# Minibinder for a Pasteurellaceae biotin–[biotin carboxyl-carrier protein] ligase

Target sequence: MSKLNQSQIQTALLCGQALVFDEIDSTNEYLLKHYQTLPQGSVCLAEQQTAGRGRRGRTWYSPQSENVYFSILWHYPTEDAAHISSLSLVVSLIIAESLQAQQVENIQIKWPNDIYYCGKKMGGILIETKADRSGIHLVIGIGLNLGMTKVDEKIVTQAWSDLSDYQFDRNALVCRLAYELQKNLKIYPLVGFEHYAERWQTFDIFRDQPVKLVTEGNEIHGISRGINQQGELLLEQNGTITPFGIGEMSLRAE

Starting binder: MIIEKKINDYLFRFELKEEDDSNRAILRVYKDGKLVFYLKGYLFKEEDGSYYFAAFNGIRYYIN

Here is the predicted structure of the unmutated complex.
Amino acid sequence: MSKLNQSQIQTALLCGQALVFDEIDSTNEYLLKHYQTLPQGSVCLAEQQTAGRGRRGRTWYSPQSENVYFSILWHYPTEDAAHISSLSLVVSLIIAESLQAQQVENIQIKWPNDIYYCGKKMGGILIETKADRSGIHLVIGIGLNLGMTKVDEKIVTQAWSDLSDYQFDRNALVCRLAYELQKNLKIYPLVGFEHYAERWQTFDIFRDQPVKLVTEGNEIHGISRGINQQGELLLEQNGTITPFGIGEMSLRAE
Amino acid sequence: MIIEKKINDYLFRFELKEEDDSNRAILRVYKDGKLVFYLKGYLFKEEDGSYYFAAFNGIRYYIN
């Protein structure tokens, strides 16, 4: 078991500072508190989180293990705000490709931002933003279950997976992830999501599968036909394909 | 309830759905009065009285 190496990670960055903690409340929270004094591209990592943040007010279980708890700070001018709504798709692709570069097989993505291994969730993304006159400050949080060594099954009731089947160089993975994130965050407003769309589809867990789209009290059933060039989910119902935006409905298996 | 935040020539408009006790909300972003995009999600109140919007896309927007 190798510890995260701050100097090695710092060397891999194109910009910003690498900050590694043994224990912290949340890597996202740290960057949200300090973004005004940290350079763009700064990354925050921890061996353990005591108050890991999930989507929609939920928590991310973050035990001391061989996992990755990673956050990166970025900034966009306000004119790029529409691009941010699809950014979790770009981040999920970068994660999947970074794991694939480590020779991991059977990595999948559940639209728009959940990372799966062998049909079970092994990672998640949470993007948090603060806007001011300079633009939109983003903190992109990533949790990856590489090796869950001690799991309190009374606490974790959701289906999950990890990558304990593989021997990882965790520092090498984090270095690649940080580098690829910085590179792609820089070019994203220029190239748009269409640059990533075809590659993203190669990881789509639900392509050509029966699914439902859920919102408050409504369910829409159909066959997923992947995503379009804008990252919208394509749902086929009775031969008609309708796109659904990332922020409109939640995707579920039938 | 409606919370608006103007940033340069953009208007971020967070609208809470008032028809029930759910925290359901919509963020609409306008430039020069024209809708640029919208997101559905939930509006949450922090202990200090500030708000954030948790969109279905997994992005959290802090309002203040």
């Amino acid at each position: 078991m190798s510890k995260l190496n701050q100097s090695q990670i710092q060397t891999a960055l194109l910009c910003g500072q690498a900050l590694v903690f043994d224990e912290i409340d949340s890597t996202n929270e740290y960057l949200l508190k300090h973004y005004q004094t940290l350079p763009q591209g700064s990354v925050c990592l921890a061996e353990q989180q005591t108050a890991g943040r999930g989507r929609r007010g939920r928590t991310w279980y973050s035990p001391q293990s061989e996992n990755v708890y990673f956050s990166i700070l970025w900034h966009y001018p306000t004119e790029d705000a529409a691009h941010i709504s699809s950014l979790s798709l770009v981040v999920s692709l970068i994660i999947a490709e970074s794991l694939q570069a480590q020779q991991v097989e059977n990595i999948q993505i559940k639209w728009p931002n959940d990372i799966y291994y062998c049909g079970k969730k092994m990672g998640g993304i949470l993007i948090e933003t603060k806007a001011d006159r300079s633009g939109i400050h983003l903190v992109i949080g990533i949790g990856l279950n590489l090796g869950m060594t001690k799991v309190d099954e009374k606490i974790v009731t959701q289906a999950w997976s990890d990558l304990s089947d593989y021997q990882f160089d965790r520092n090498a993975l984090v270095c690649r992830l940080a580098y690829e994130l910085q590179k792609n965050l820089k070019i994203y407003p220029l190239v748009g999501f269409e640059h990533y769309a075809e590659r993203w589809q190669t990881f789509d867990i639900f392509r050509d599968q029966p699914v439902k789209l859920v919102t408050e009290g409504n369910e829409i059933h159909g066959i997923s036909r992947g995503i379009n060039q804008q990252g919208e989910l394509l749902l086929e119902q009775n031969g008609t394909i309708t796109p659904f935006g990332i922020g409109e409905m939640s995707l579920r298996a039938e | 309830m409606i919370i608006e935040k103007k940033i340069n020539d953009y208007l971020f408009r967070f609208e809470l759905k008032e028809e029930d006790d759910s925290n359901r909300a919509i963020l609409r972003v306008y430039k020069d009065g024209k809708l640029v995009f919208y997101l559905k999600g939930y509006l949450f109140k922090e202990e200090d009285g500030s708000y954030y919007f948790a969109a279905f896309n997994g992005i959290r927007y802090y309002i203040n």

All structures and binding outcomes here were computed rather than measured.

## The binder's sheet and adjoining loop

Following R24V and I59G in the first round, the complex showed greatly impaired predicted binding. Binder Arg24, on strand 3, had rested against target Glu216, while Ile59, on strand 6, had nestled among target Ile84, Ser85 and Ile127. The variant could not be placed reliably on the target. Glycine removes a hydrophobic side chain and tends to loosen a strand, a plausible cause, though the two replacements were not separated. The starting design remained the template.

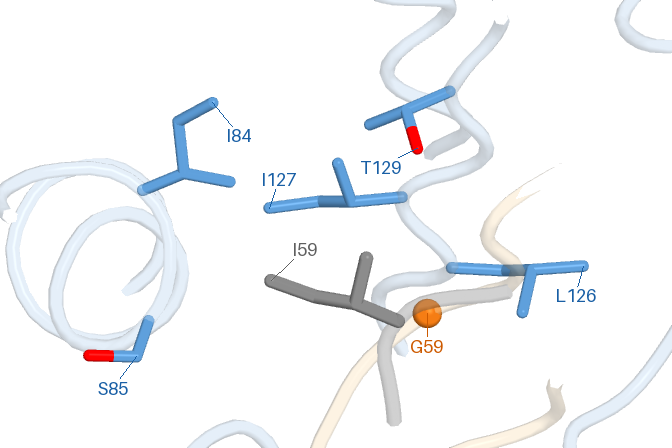
I59G near target Ile84, Ser85 and Ile127, with the old side chain gray, the new one orange and target residues blue. Throughout, dashed lines are the polar contacts of just the one model drawn; some don't hold up in repeat predictions, and the text doesn't count them.

The K40R and A55P variant's predicted grip was tighter than before, and it became the template. On strand 4, binder Lys40 had shared a backbone hydrogen bond with target Gly247, whereas Arg40 only grazed Gly247 and Glu248. In the loop, Ala55 had made no lasting contact, and Pro55 brushed target Ile246 and Gly247. Binder Tyr61 gained contact with target Ile84, while Arg24 and Tyr38 lost their partners. These contacts hardly explain the gain, although proline may have steadied the loop.

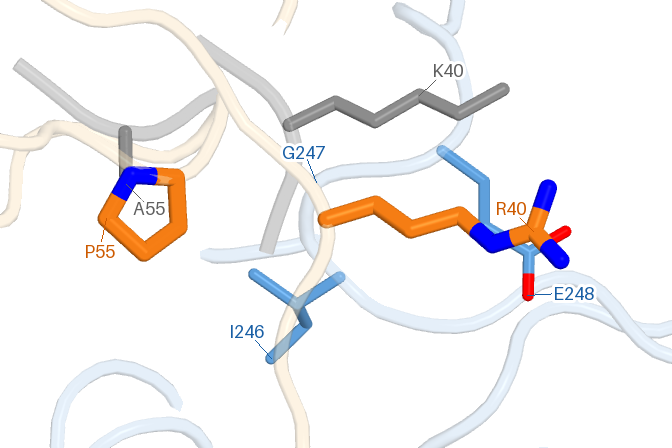
K40R and A55P beside target Ile246, Gly247 and Glu248.

Against the target, the K5Y and F56Y variant was predicted to perform worse than the template and was dropped. On strand 1, Tyr5 leaned on target Ala131 but lost the hydrogen bond Lys5 had made to its backbone. Loop residue Phe56 had only skimmed target Gly247; Tyr56 bonded to that backbone and spread across target Arg56, Thr215 and Gly247 through Ser250. The broader contact did not make the pair an improvement.

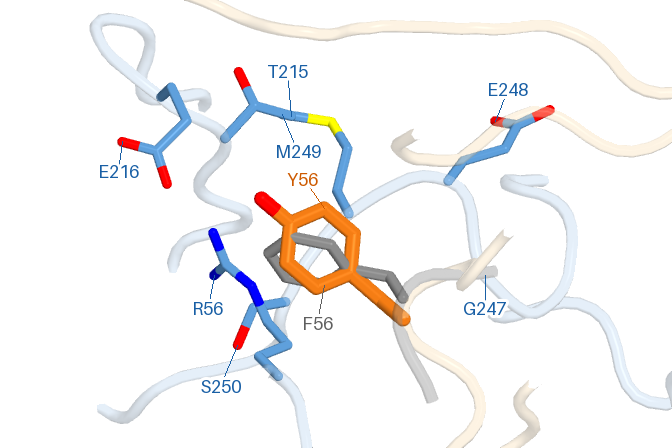
F56Y among target Arg56, Thr215 and Gly247 through Ser250.

## The helix-facing aromatics and strand 6

The next round paired Y10F with Y61T, and fell far below the template in predicted binding. Binder Tyr10, on strand 2, had lain against target Thr78 and Glu79, and Tyr61, on strand 6, against target Ile84. No dependable complex emerged. Losing either the hydroxyl at position 10 or the ring covering hydrophobic Ile84 could have been responsible.

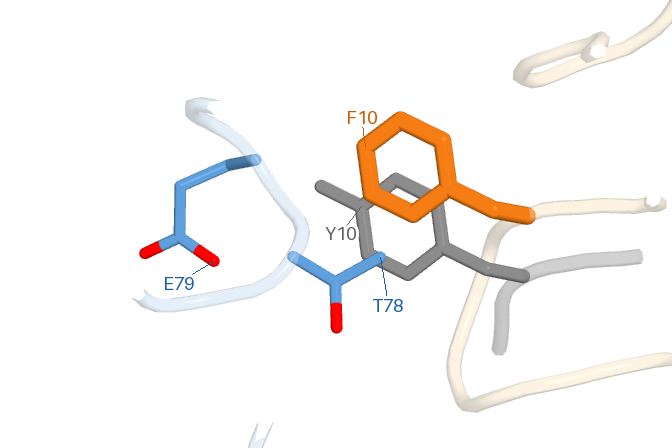
Y10F beside target Thr78 and Glu79.

With F37Y and Y42G, both on strand 4, the modelled association seemed to deteriorate, so neither was kept. Tyr37 covered target Ala81 and Ala82 as Phe37 had, while Gly42 gave up Tyr42's faint contact with target Thr215 and Glu216. Such small contact changes leave the cause unclear. A hydroxyl may suit the alanine patch poorly, or glycine may have weakened the strand.

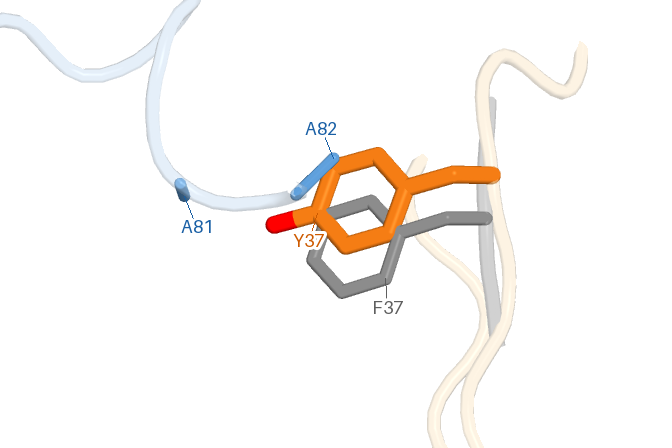
F37Y against target Ala81 and Ala82.

The R60M variant was predicted to bind far less strongly and was discarded. Binder Arg60, on strand 6, had formed a salt bridge with target Glu128 and a hydrogen bond to the backbone of Gly54, despite the like charge of nearby target Arg53. Its own backbone paired with target Ile127 and Thr129. With methionine, no convincing placement was found. This uncharged side chain can supply neither side-chain bond, suggesting that they helped anchor the strand.

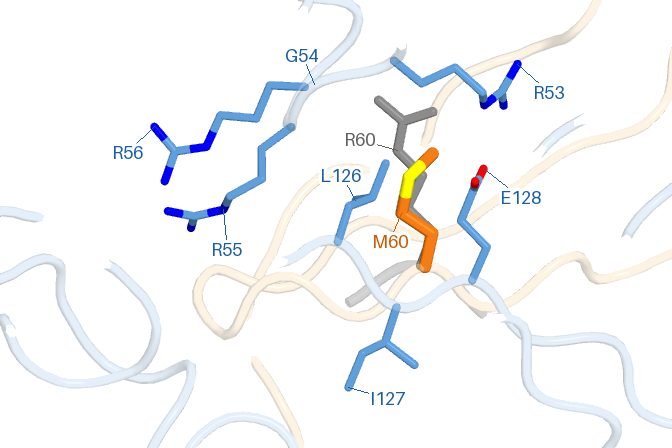
R60M near target Arg53, Gly54 and Leu126 through Glu128.

## Strand 1 and the loop at position 56

Following K5Y alone, the complex showed impaired predicted binding, and the template kept Lys5. Tyrosine again traded the hydrogen bond to target Ala131's backbone for simple contact. An exposed backbone carbonyl probably suits lysine's flexible donor better than a bulky ring. This replacement could account for the earlier K5Y and F56Y result, leaving Tyr56's own effect unknown.

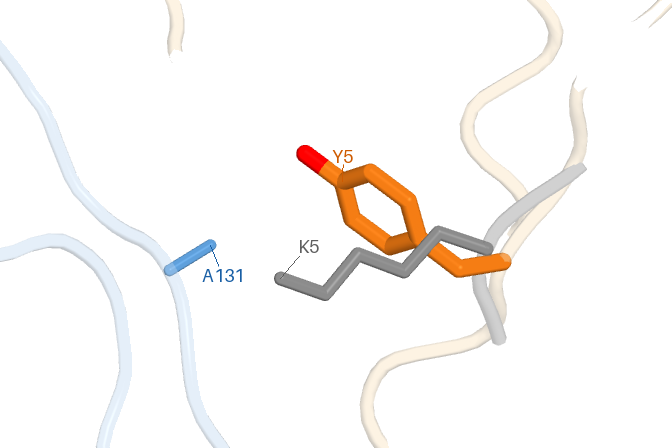
K5Y beside target Ala131.

The F56E variant's computed grip was tighter than before, making it the new template. Where the loop's phenylalanine had skimmed target Gly247, Glu56 bonded to that backbone, lay against Glu248 and Met249, and formed a salt bridge with target Arg56. Binder Lys17, Arg40 and Tyr42 also gained contacts with target Glu248. Pairing an acid with the target's arginine likely helped seat this whole region.

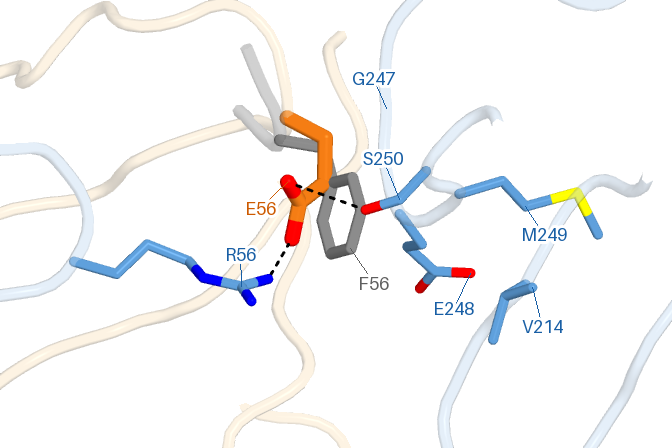
F56E among target Arg56 and Gly247 through Ser250.

Against the target, the E56A variant performed worse than the template in the prediction, so Glu56 stayed. Alanine touched target Ser85 and Ile246 instead, without the salt bridge or the Gly247 backbone bond. Binder Lys5 also lost its bond to target Ala131. The result suggested that glutamate contributed through its charge and reach, beyond simply removing a bulky ring.

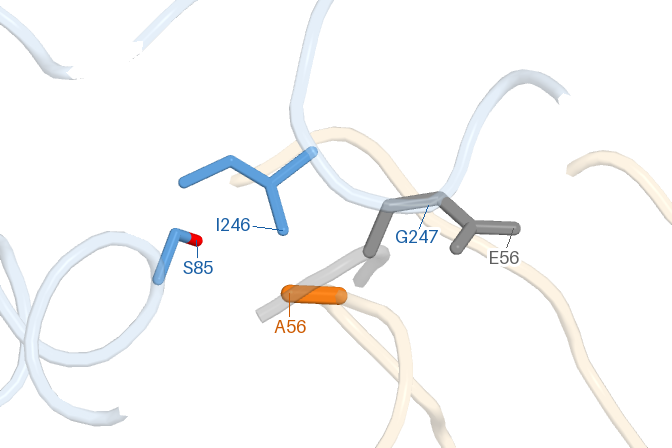
E56A near target Ser85, Ile246 and Gly247, with the old binder laid onto the new pose.

## Strand 4 and its neighbours

A round combining F14Y and Y42D roughly matched the template in predicted binding and was not adopted. Position 14, on strand 2, had no lasting target contact with either residue. Binder Tyr42 had hydrogen-bonded to target Thr215 and the Glu248 backbone. Asp42 instead formed a salt bridge with target Arg56 but sat near the like-charged Glu216, so gains and losses may have cancelled.

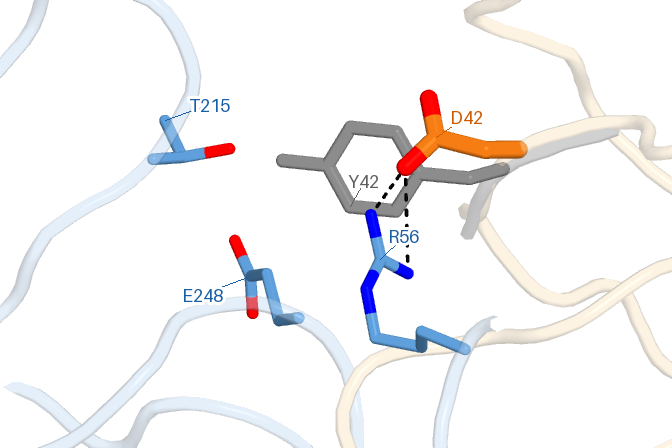
Y42D near target Arg56, Thr215 and Glu248.

With R40K, the modelled association seemed to hold, and the template was unchanged. Lysine lay against target Glu248 just as arginine had, both being long, positive side chains suited to an acidic neighbour. Since this reversion cost nothing evident, Pro55 may have been the more useful half of the earlier pair, though it was never tested alone.

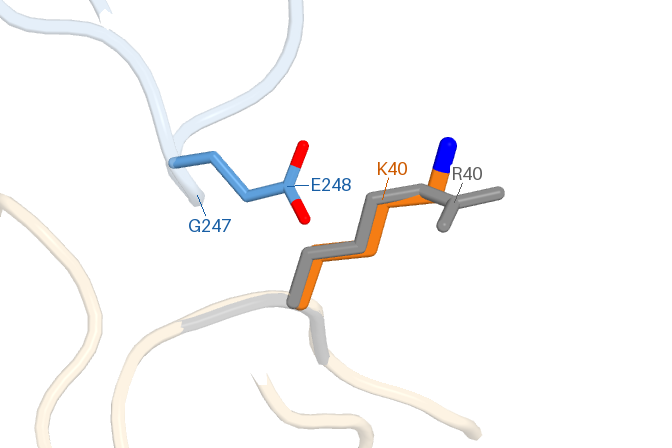
R40K beside target Gly247 and Glu248.

The R40L and R60K variant was expected to bind less strongly and was set aside. Leu40 only grazed target Gly247 and Glu248, and binder Lys17 and Tyr42 lost their hold on Glu248. Lys60 kept the Glu128 salt bridge and the backbone pairing but lacked arginine's hydrogen bond to target Gly54. Either replacement could have been costly; at position 60, charge alone did not reproduce every contact.

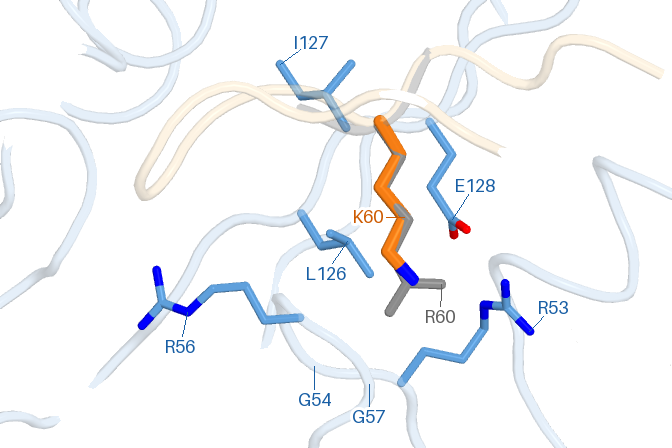
R60K near target Arg53, Gly54 and Leu126 through Glu128.

Following Y51K, the complex showed essentially unchanged predicted binding, and Tyr51 was retained. Neither side chain at this strand 5 position engaged the target consistently, which probably explains the tolerance. Elsewhere, binder Glu46 gained a salt bridge with target Arg53 while several contacts with target Glu248 disappeared.

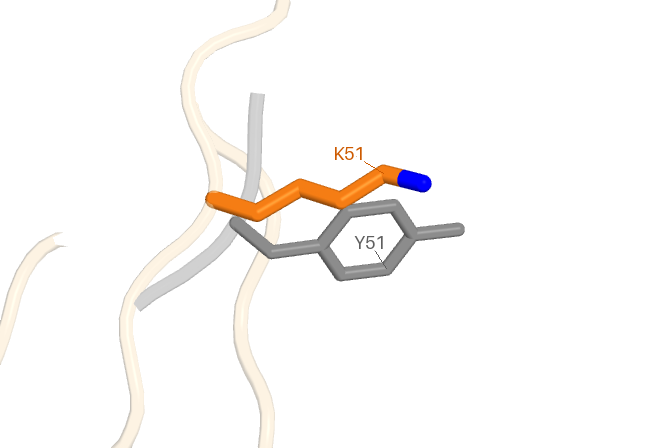
Y51K, with no target residue close enough to be drawn.

The K17E variant's predicted grip was no tighter or looser than before, so the template stood. Lys17, in a binder loop, had formed a salt bridge with target Glu248, whereas Glu17 found no stable partner. Tolerance of a full charge reversal suggested that this bridge contributed little.

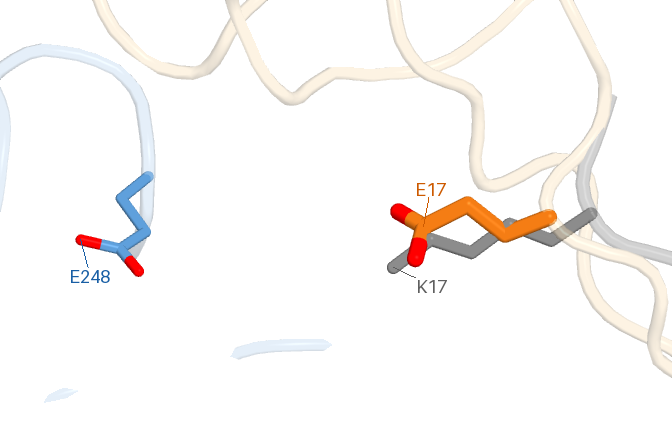
K17E near target Glu248.

Against the target, the L39Y and Y42H variant was predicted to perform far worse than the template and was dropped. On strand 4, Leu39 had touched target Ser85; Tyr39 added hydrogen bonds to Ser85 and the backbones of Ala81 and Ala82. His42 lost tyrosine's bonds to target Thr215 and Glu248 and merely brushed Glu216. Because Asp42 had been tolerated without those bonds, the larger ring at position 39 may have crowded the target helix, though a cost specific to histidine remained possible.

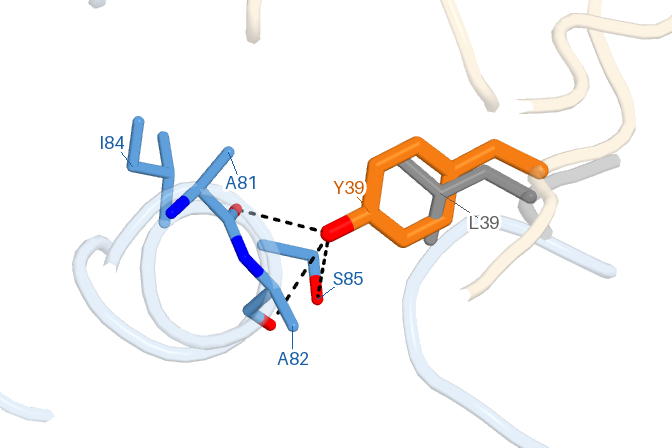
L39Y against target Ala81, Ala82, Ile84 and Ser85.

A round with R40K and S50T came out about level with the template in computed binding, and neither was carried forward. Lys40 again preserved the contact with target Glu248. On strand 5, neither Ser50 nor the similar Thr50 held any target residue, consistent with the neutral result.

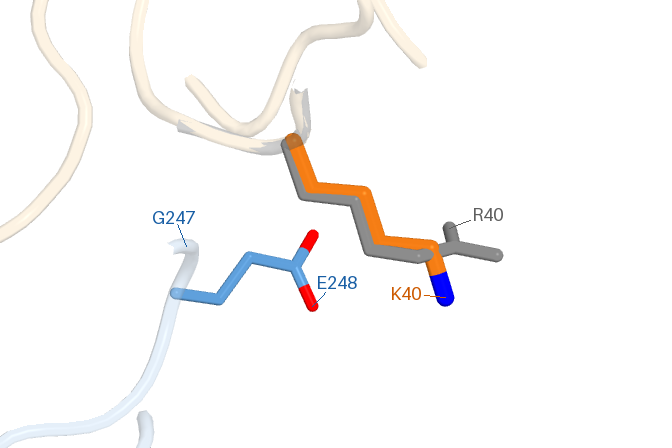
R40K in the variant also carrying S50T, beside target Gly247 and Glu248.

## The interface as a whole

The best design carried K40R, A55P and F56E. Its predicted binding was far better than the start's, and its interface was modelled with confidence.

Final binder: MIIEKKINDYLFRFELKEEDDSNRAILRVYKDGKLVFYLRGYLFKEEDGSYYFAPENGIRYYIN

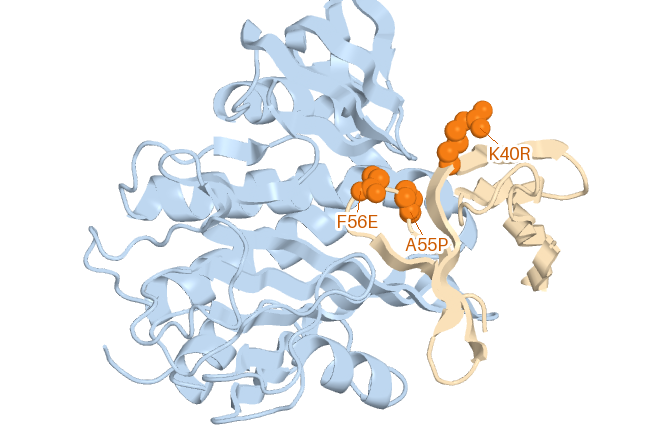
The final complex, with the target pale blue, the binder pale orange and side chains that differ from the start as orange spheres.

The predictions favored a binder whose strand 6 paired with the target backbone at Ile127 and Thr129, with Arg60 reaching both Glu128 and Gly54. They also favored glutamate at binder position 56 facing target Arg56, a preceding proline, and Lys5 bonding to target Ala131. Binder position 40 accepted arginine or lysine, while positions 14, 17, 50 and 51 tolerated the replacements tried.

Paired replacements gave less certain support for keeping binder Ile59 and Tyr61 over target Ile84, and Tyr10, Phe37 and Leu39 along the target's helical face. The predictions disfavored methionine at position 60, alanine at 56, tyrosine at 5, and variants that put glycine into a strand. Extra contacts alone were no reliable sign of better predicted binding.